# Mutating a minibinder against a bacterial LysM domain-containing protein

The target, from a bacterial LysM domain-containing protein: MIQEYQTKEAELQAKIQDVQKVVDGLNADVKDLQGKIDAVSKELEDCQATLEKISKYVVKPGDWLSKLAEYDEVYGHGNYRRWKEIYKANTDLIKNPDLILPGWELKIPRP

The starting binder, 65 residues long: MPISDAEFDRRFDAIVAEWRADPEGSRERVRRRILQLGAEAGSRENQTDAKQLLRDIAAGRAPHQ

A model of the two together, with the target as the first chain:
């Protein structure tokens, strides 16, 4: 009777220890996944900040829409015709597509 | 008979590249080529692009180097 209860208690204590090991492993996994999520979230925030920065262009002397559409910091060579995308995004500032003024901050549409 | 959009794109890009390579020396040749290309355009969007390049040529606004 008493020895039977002591054996059962030892078996239950062993099972508790086994479950605790599984819980500890799962907690370590959660901590590791949380760290990976934080790293990816940081990369996303940096990418979003970069996208915001490159989605604007401040007009300089000697600029016109088709020229600046080909700048490396805008769309690059071969994109002369994409001046229309810039014009359409900035109709609040640009009334005549042949006339843009230095100092204007233009929206640069990005995918 | 109008040309395809793909043929228009190819010829338009070549015209811009020619003007960029020699802005003063190619100006009149580029003007003639874009006038011909515009006349062959099959879409309003392509005609608009040809007209804008003509305006840039007239204003001396050569493409970005």
């Amino acid at each position: 009777m008493i020895q039977e209860y002591q054996t059962k208690e030892a078996e239950l204590q062993a099972k508790i220890q086994d479950v605790q090991k599984v819980v500890d492993g799962l907690n370590a996994d959660v901590k590791d996944l949380q760290g990976k999520i934080d790293a990816v979230s940081k990369e996303l925030e940096d990418c979003q900040a970069t996208l915001e920065k490159i989605s604007k262009y401040v007009v300089k002397p000697g600029d016109w829409l088709s020229k600046l559409a080909e700048y490396d910091e805008v769309y690059g060579h071969g994109n002369y015709r994409r001046w229309k995308e810039i014009y359409k995004a900035n109709t609040d500032l640009i009334k005549n597509p042949d006339l843009i003024l230095p100092g204007w901050e233009l929206k640069i549409p990005r995918p | 008979m109008p040309i395809s959009d793909a043929e228009f794109d190819r010829r338009f890009d070549a015209i811009v590249a020619e003007w960029r390579a020699d802005p003063e020396g190619s100006r009149e040749r580029v003007r003639r080529r874009i006038l011909q290309l515009g006349a062959e355009a099959g879409s309003r969007e392509n005609q608009t692009d040809a007209k804008q390049l003509l305006r840039d040529i007239a204003a001396g606004r050569a493409p970005h180097q």

The target's site combines aromatic side chains (Trp64, Tyr80, Trp83), positive charges (Arg81, Lys84, Lys88) and negative charges (Glu70, Asp98). The binder meets it with helices 1 and 3 and its C-terminal loop. All structures and outcomes here are computed predictions, untested by experiment.

## Round 1: Met1Gln and Glu45Met

Problem: Do Met1Gln and Glu45Met weaken or strengthen the starting binder's predicted association with the target?

Solution: They weaken it greatly and are dropped. Met1, at the N-terminus, has no lasting contact, while Glu45 in helix 3 forms a salt bridge with target Lys84. The variant cannot be placed reliably. Losing that charge is a plausible cause, though neither mutation is isolated.

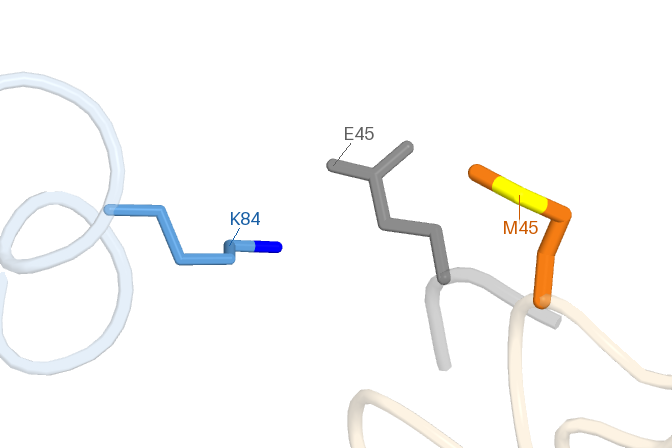
Glu45Met beside target Lys84, with the old side chain gray, the new one orange and the target blue. The close-ups each come from a single predicted structure, whose polar contacts are dashed; the text follows the consensus of the predictions, so the two can differ.

## Round 2: Thr48Ser and Asp49Glu

Problem: Is the effect of Thr48Ser with Asp49Glu on predicted affinity positive, negative, or null?

Solution: Positive, making this the running best. In helix 3, Thr48 has no steady partner, whereas Ser48 touches target Trp83 and Pro97 and hydrogen-bonds to Asp98. The longer Glu49 keeps aspartate's salt bridges to target Arg81 and Lys84 and also reaches Trp83.

The binder shifts, pairing its Asp13, Glu45 and Lys51 with target Arg81, Lys88 and Asp98, respectively, while its Phe8, Val16 and Arg20 lose contacts. Either mutation could drive the gain.

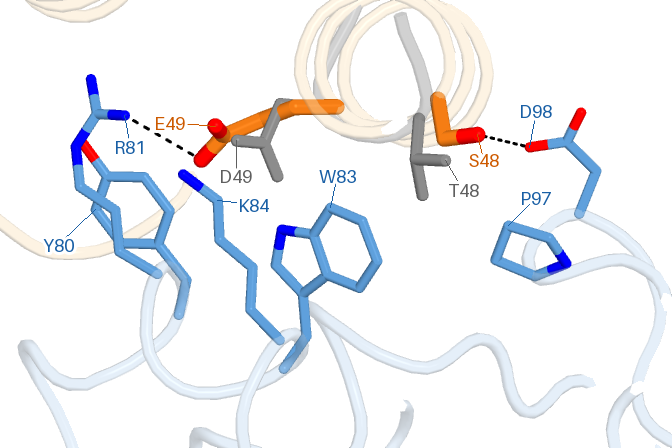
Asp49Glu and Thr48Ser with target Arg81, Trp83, Lys84, Pro97 and Asp98.

## Round 3: Asp9Arg, Glu45Phe, Arg55Leu and His64Asp

Problem: Can you tell me whether predicted binding gets worse or better with Asp9Arg, Glu45Phe, Arg55Leu and His64Asp?

Solution: Far worse, most likely, and no dependable complex emerges. In the running best, Asp9 and Glu45 pair with target Arg81 and Lys88, Arg55 lies against target Trp64, and His64 hydrogen-bonds to target Glu70. Arg9 and Asp64 would each face a like charge, so repulsion may contribute. We keep none of them.

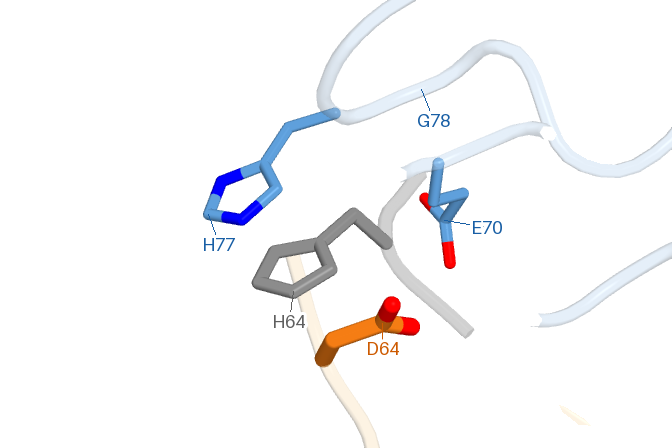
His64Asp with target Glu70, His77 and Gly78.

## Round 4: Phe12His, Arg44Ile, Glu45Ala and Gln52Met

Problem: If we swap in Phe12His, Arg44Ile, Glu45Ala and Gln52Met, does the binder hold on any differently?

Solution: Yes, it is predicted to lose hold badly, so the running best stands. Arg44 only grazes the target, but Phe12 rests against target Tyr80 and Arg81, Glu45 pairs with target Lys88, and Gln52 hydrogen-bonds to target Ser66. The variant has no trustworthy placement, and we cannot single out a cause.

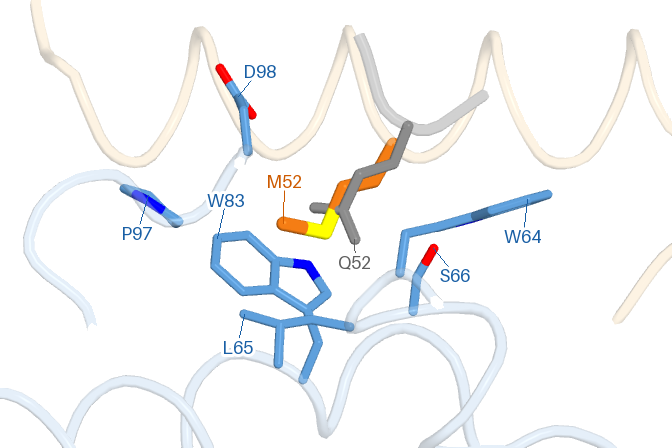
Gln52Met with target Trp64, Ser66 and Trp83.

## Round 5: Ala62Ile

Problem: Does Ala62Ile weaken or strengthen the modelled association?

Solution: It strengthens it, and we carry it forward. Neither side chain at this loop position touches the target steadily. Elsewhere, binder Val16 regains its contact with target Tyr80. A branched side chain might restrict the loop, but the contacts do not establish why it helps.

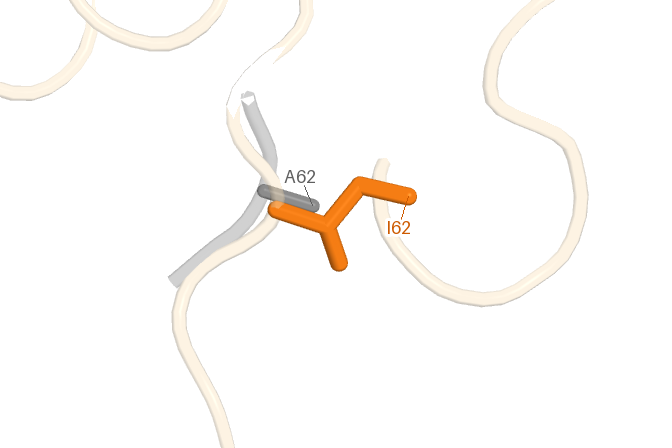
Ala62Ile, with no target residue near enough to draw.

## Round 6: Asp9Asn

Problem: Is the effect of Asp9Asn on computed affinity positive, negative, or null?

Solution: Essentially null, so Asp9 stays. Its salt bridge from helix 1 to target Arg81 becomes a hydrogen bond, and binder Val16 leaves target Tyr80. A neutral polar group of similar size apparently serves about as well as the charge.

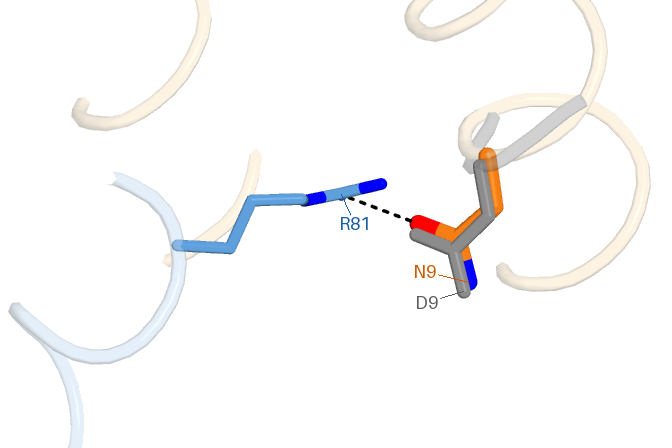
Asp9Asn beside target Arg81.

## Round 7: Phe8Ile

Problem: Would you expect binding to get worse or better with Phe8Ile?

Solution: Far worse, the prediction says, and we keep Phe8. This helix 1 residue only brushes target Arg81, so its contacts do not explain why the variant finds no convincing fit. Perhaps the ring supports the binder's own fold in a way that isoleucine cannot.

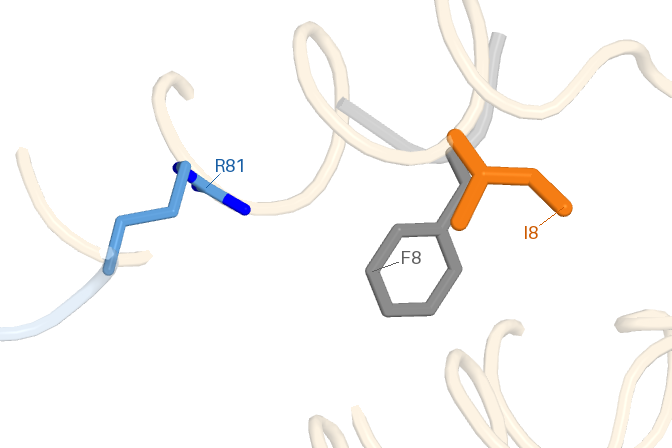
Phe8Ile near target Arg81.

## Round 8: Asp9Trp

Problem: If we swap in Asp9Trp, does the binder's predicted hold change?

Solution: Yes, it weakens sharply, and the mutation is discarded. Tryptophan cannot replace the salt bridge to target Arg81, and the binder's placement becomes uncertain. Since neutral asparagine is tolerated here, the ring's bulk is a likelier cause than lost charge alone.

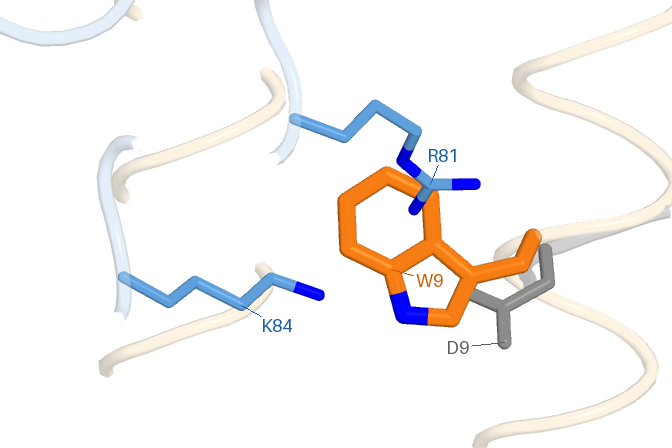
Asp9Trp with target Arg81 and Lys84.

## Round 9: Gln52Leu

Problem: Does Gln52Leu weaken or strengthen the predicted association?

Solution: It weakens it greatly, so Gln52 stays. From helix 3, glutamine nestles against target Trp64 and Trp83 and hydrogen-bonds to both the backbone and side chain of Ser66. Leucine merely skims target Ser66 and Tyr80, and binder Val16 and His64 also lose interactions. Despite the aromatic surroundings, this spot seems to need the amide's hydrogen bonds.

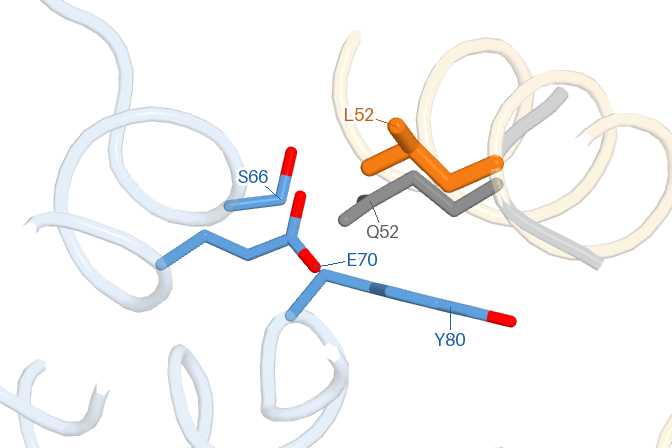
Gln52Leu with target Ser66, Glu70 and Tyr80.

## Round 10: Glu49Gln

Problem: Is the effect of Glu49Gln on modelled affinity positive, negative, or null?

Solution: Negative, and we retain Glu49. Glutamine still touches and hydrogen-bonds to target Trp83, but trades the salt bridges with Arg81 and Lys84 for packing and a backbone hydrogen bond at Arg81. Binder His64 also loses a hydrogen bond to target Glu70. With shape nearly unchanged, charge is probably what matters.

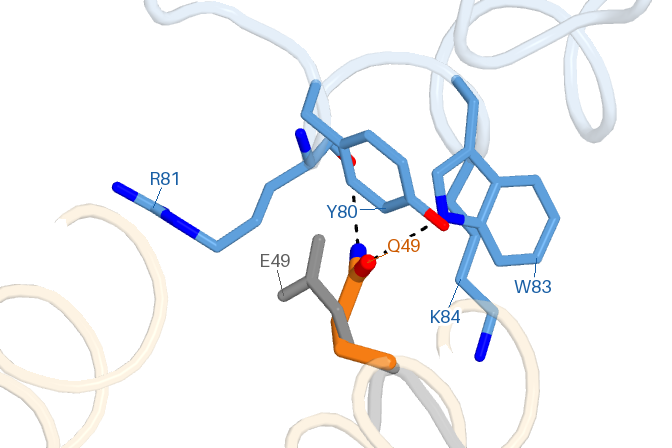
Glu49Gln with target Tyr80, Arg81, Trp83 and Lys84.

## Round 11: Phe8Tyr and Glu49Leu

Problem: Can you tell me, please, whether predicted binding gets worse or better with Phe8Tyr and Glu49Leu?

Solution: Worse, most likely, so neither is kept. Tyr8 has no steady target contact. Leu49 still lies against target Trp83 but cannot pair with Arg81 or Lys84, and nearby packing rearranges. This fits a need for negative charge at 49, although Tyr8 may contribute.

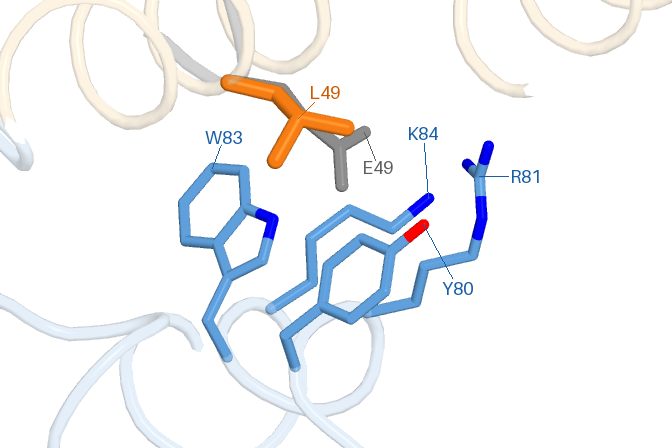
Glu49Leu with target Tyr80, Arg81, Trp83 and Lys84.

## Round 12: Lys51Arg

Problem: If we swap in Lys51Arg, does the binder hold on any differently?

Solution: Yes, it is predicted to hold on better and becomes the running best. Both side chains form a salt bridge from helix 3 to target Asp98, so the contacts alone do not explain the gain. Arginine's flat guanidinium group may meet the carboxylate with better geometry.

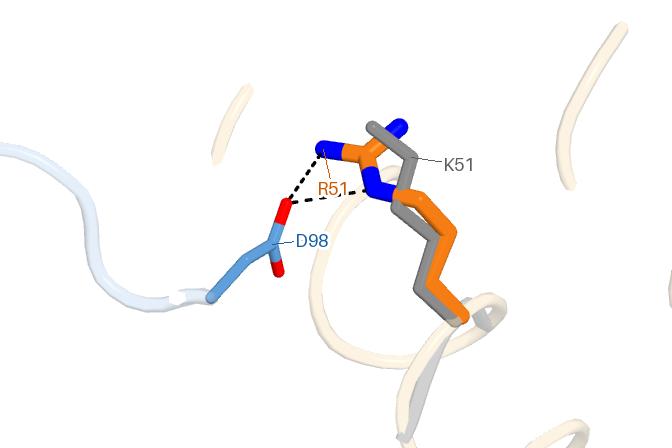
Lys51Arg beside target Asp98.

## Round 13: Phe12Leu, Arg20Met, Arg55Met and Arg61Glu

Problem: Do Phe12Leu, Arg20Met, Arg55Met and Arg61Glu weaken or strengthen the computed association?

Solution: They weaken it severely, leaving no reliable bound structure, and are dropped. Arg20 is peripheral, but the set also removes the ring against target Tyr80, the arginine against target Trp64, and the loop's salt bridge to target Glu70. Glu61 may repel that acid, though its share of the loss is unknown.

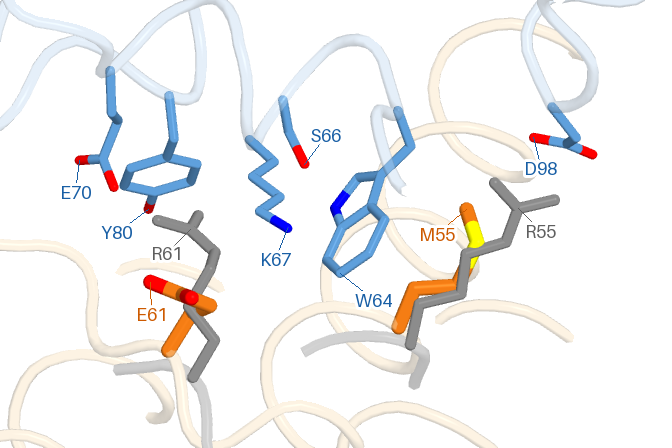
Arg61Glu and Arg55Met with target Trp64, Lys67, Glu70 and Asp98.

## Round 14: Glu49Trp and Gln52Ile

Problem: Is the effect of Glu49Trp with Gln52Ile on predicted affinity positive, negative, or null?

Solution: Strongly negative, and the running best is unchanged. These hydrophobic side chains cannot reproduce the salt bridges to target Arg81 and Lys84 or the amide's bonds to Ser66. No credible complex results, consistent with the earlier losses at each position.

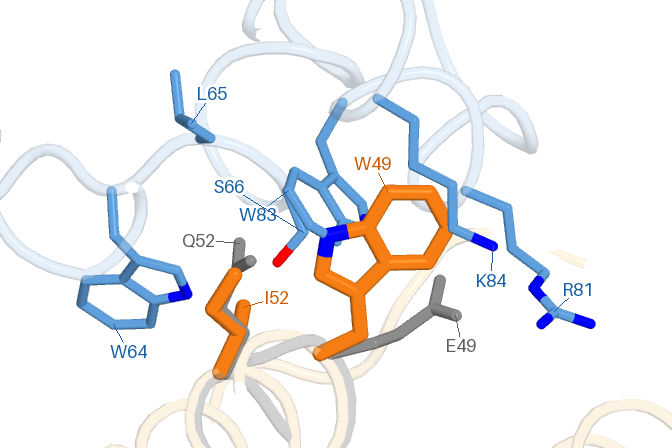
Glu49Trp and Gln52Ile with target Trp64, Ser66, Arg81, Trp83 and Lys84.

## Round 15: Phe12Tyr, Arg33Lys, Gly38Ala and Arg51Lys

Problem: Does modelled binding get worse or better with Phe12Tyr, Arg33Lys, Gly38Ala and Arg51Lys?

Solution: Far worse, most likely, so we set them aside. Tyr12 preserves the contacts with target Tyr80 and Arg81, Lys51 still pairs with target Asp98, and positions 33 and 38 in helix 2 remain without steady target partners. Binder Val16 loses target Tyr80, while binder Glu45 gains target Lys84. Undoing Lys51Arg probably costs something, but these modest changes do not explain so large a drop.

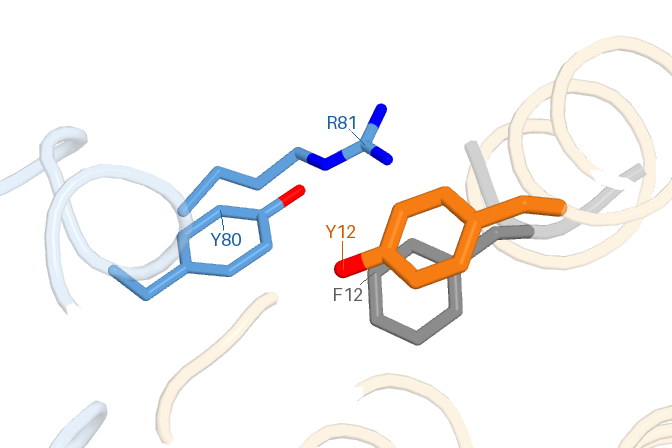
Phe12Tyr with target Tyr80 and Arg81.

## Round 16: Asp9Asn and Phe12Trp

Problem: If we swap in Asp9Asn and Phe12Trp, is the predicted hold any different?

Solution: Yes, it is much weaker, and both are dropped. The original residues both engage target Arg81, whereas the variant cannot be positioned with confidence. Because Asp9Asn alone changes little, suspicion falls on Trp12, perhaps too large to fit against target Tyr80 and Arg81, though a joint effect remains possible.

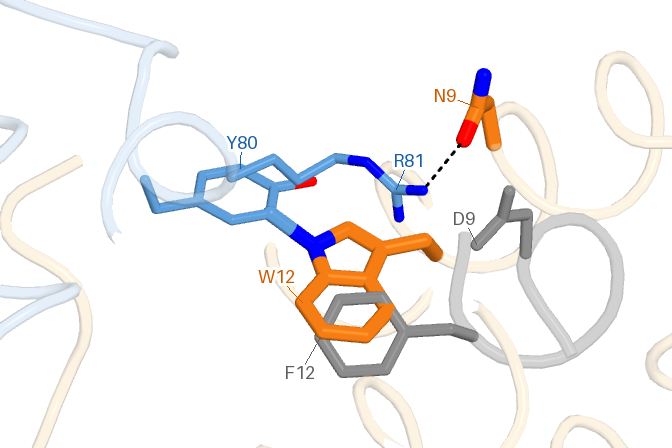
Phe12Trp and Asp9Asn with target Tyr80 and Arg81.

## Round 17: Phe12Tyr, Ile34Ala, Arg44Val and Ala59Glu

Problem: Do Phe12Tyr, Ile34Ala, Arg44Val and Ala59Glu weaken or strengthen the predicted association?

Solution: They strengthen it, and all are kept. In helix 3, Val44 meets target Pro97 where arginine has no steady contact, and Glu59 lies against target Trp64, which alanine hardly reaches. Tyr12 maintains the ring's contacts, position 34 stays off the interface, and Arg55 loses its hydrogen bond to target Asp98's backbone. The added packing may explain the gain, but no mutation earns credit alone.

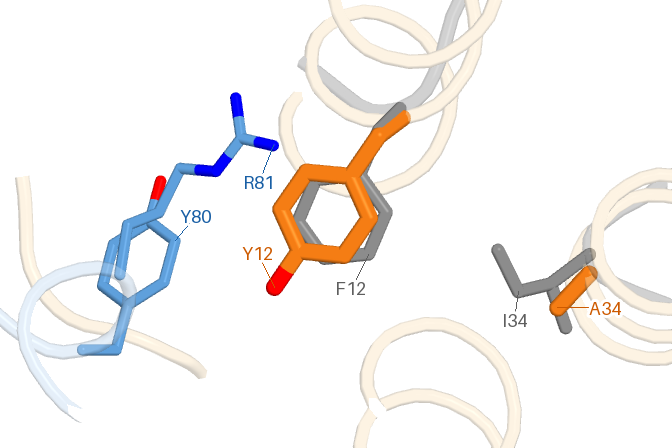
Phe12Tyr and Ile34Ala with target Tyr80 and Arg81.

## The overall best design

The design from round 17 is predicted to bind far better than the start, with a confidently modelled interface. It carries Phe12Tyr, Ile34Ala, Arg44Val, Thr48Ser, Asp49Glu, Lys51Arg, Ala59Glu and Ala62Ile.

Its sequence: MPISDAEFDRRYDAIVAEWRADPEGSRERVRRRALQLGAEAGSVENQSEARQLLRDIAEGRIPHQ

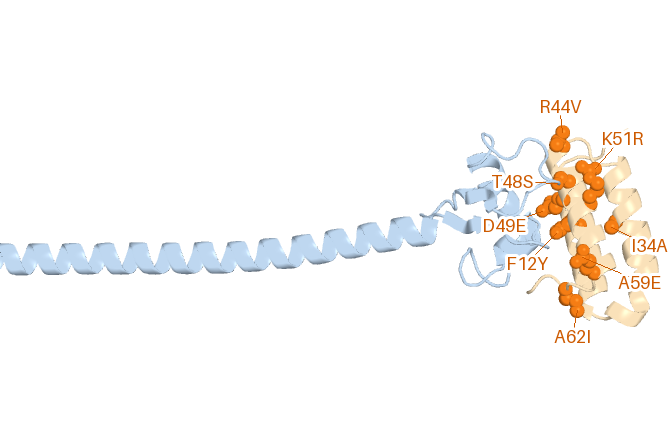
The final complex, with the target pale blue, the binder pale orange and the mutated side chains as orange spheres.

## What this target wants from a binder

The predictions favor a helix 3 with well-matched polar groups. The clearest cases are glutamate at 49 for target Arg81, Lys84 and Trp83, glutamine at 52 for target Ser66, and arginine at 51 for target Asp98. Combined mutations give less direct support to an acid at 45 for target Lys88, serine at 48 for target Asp98, and side chains at 44 and 59 that reach target Pro97 and Trp64.

On helix 1, they favor a small polar residue at 9 and phenylalanine or tyrosine at 12, around target Arg81 and Tyr80. The binder's Phe8 and Ile62 appear to help indirectly, while its Arg61 and His64 engage target Glu70.

They disfavor hydrophobic replacements at binder positions 49 and 52, neutralizing 49, tryptophan at 9 and probably 12, and, more tentatively, like charges facing target Arg81 or Glu70.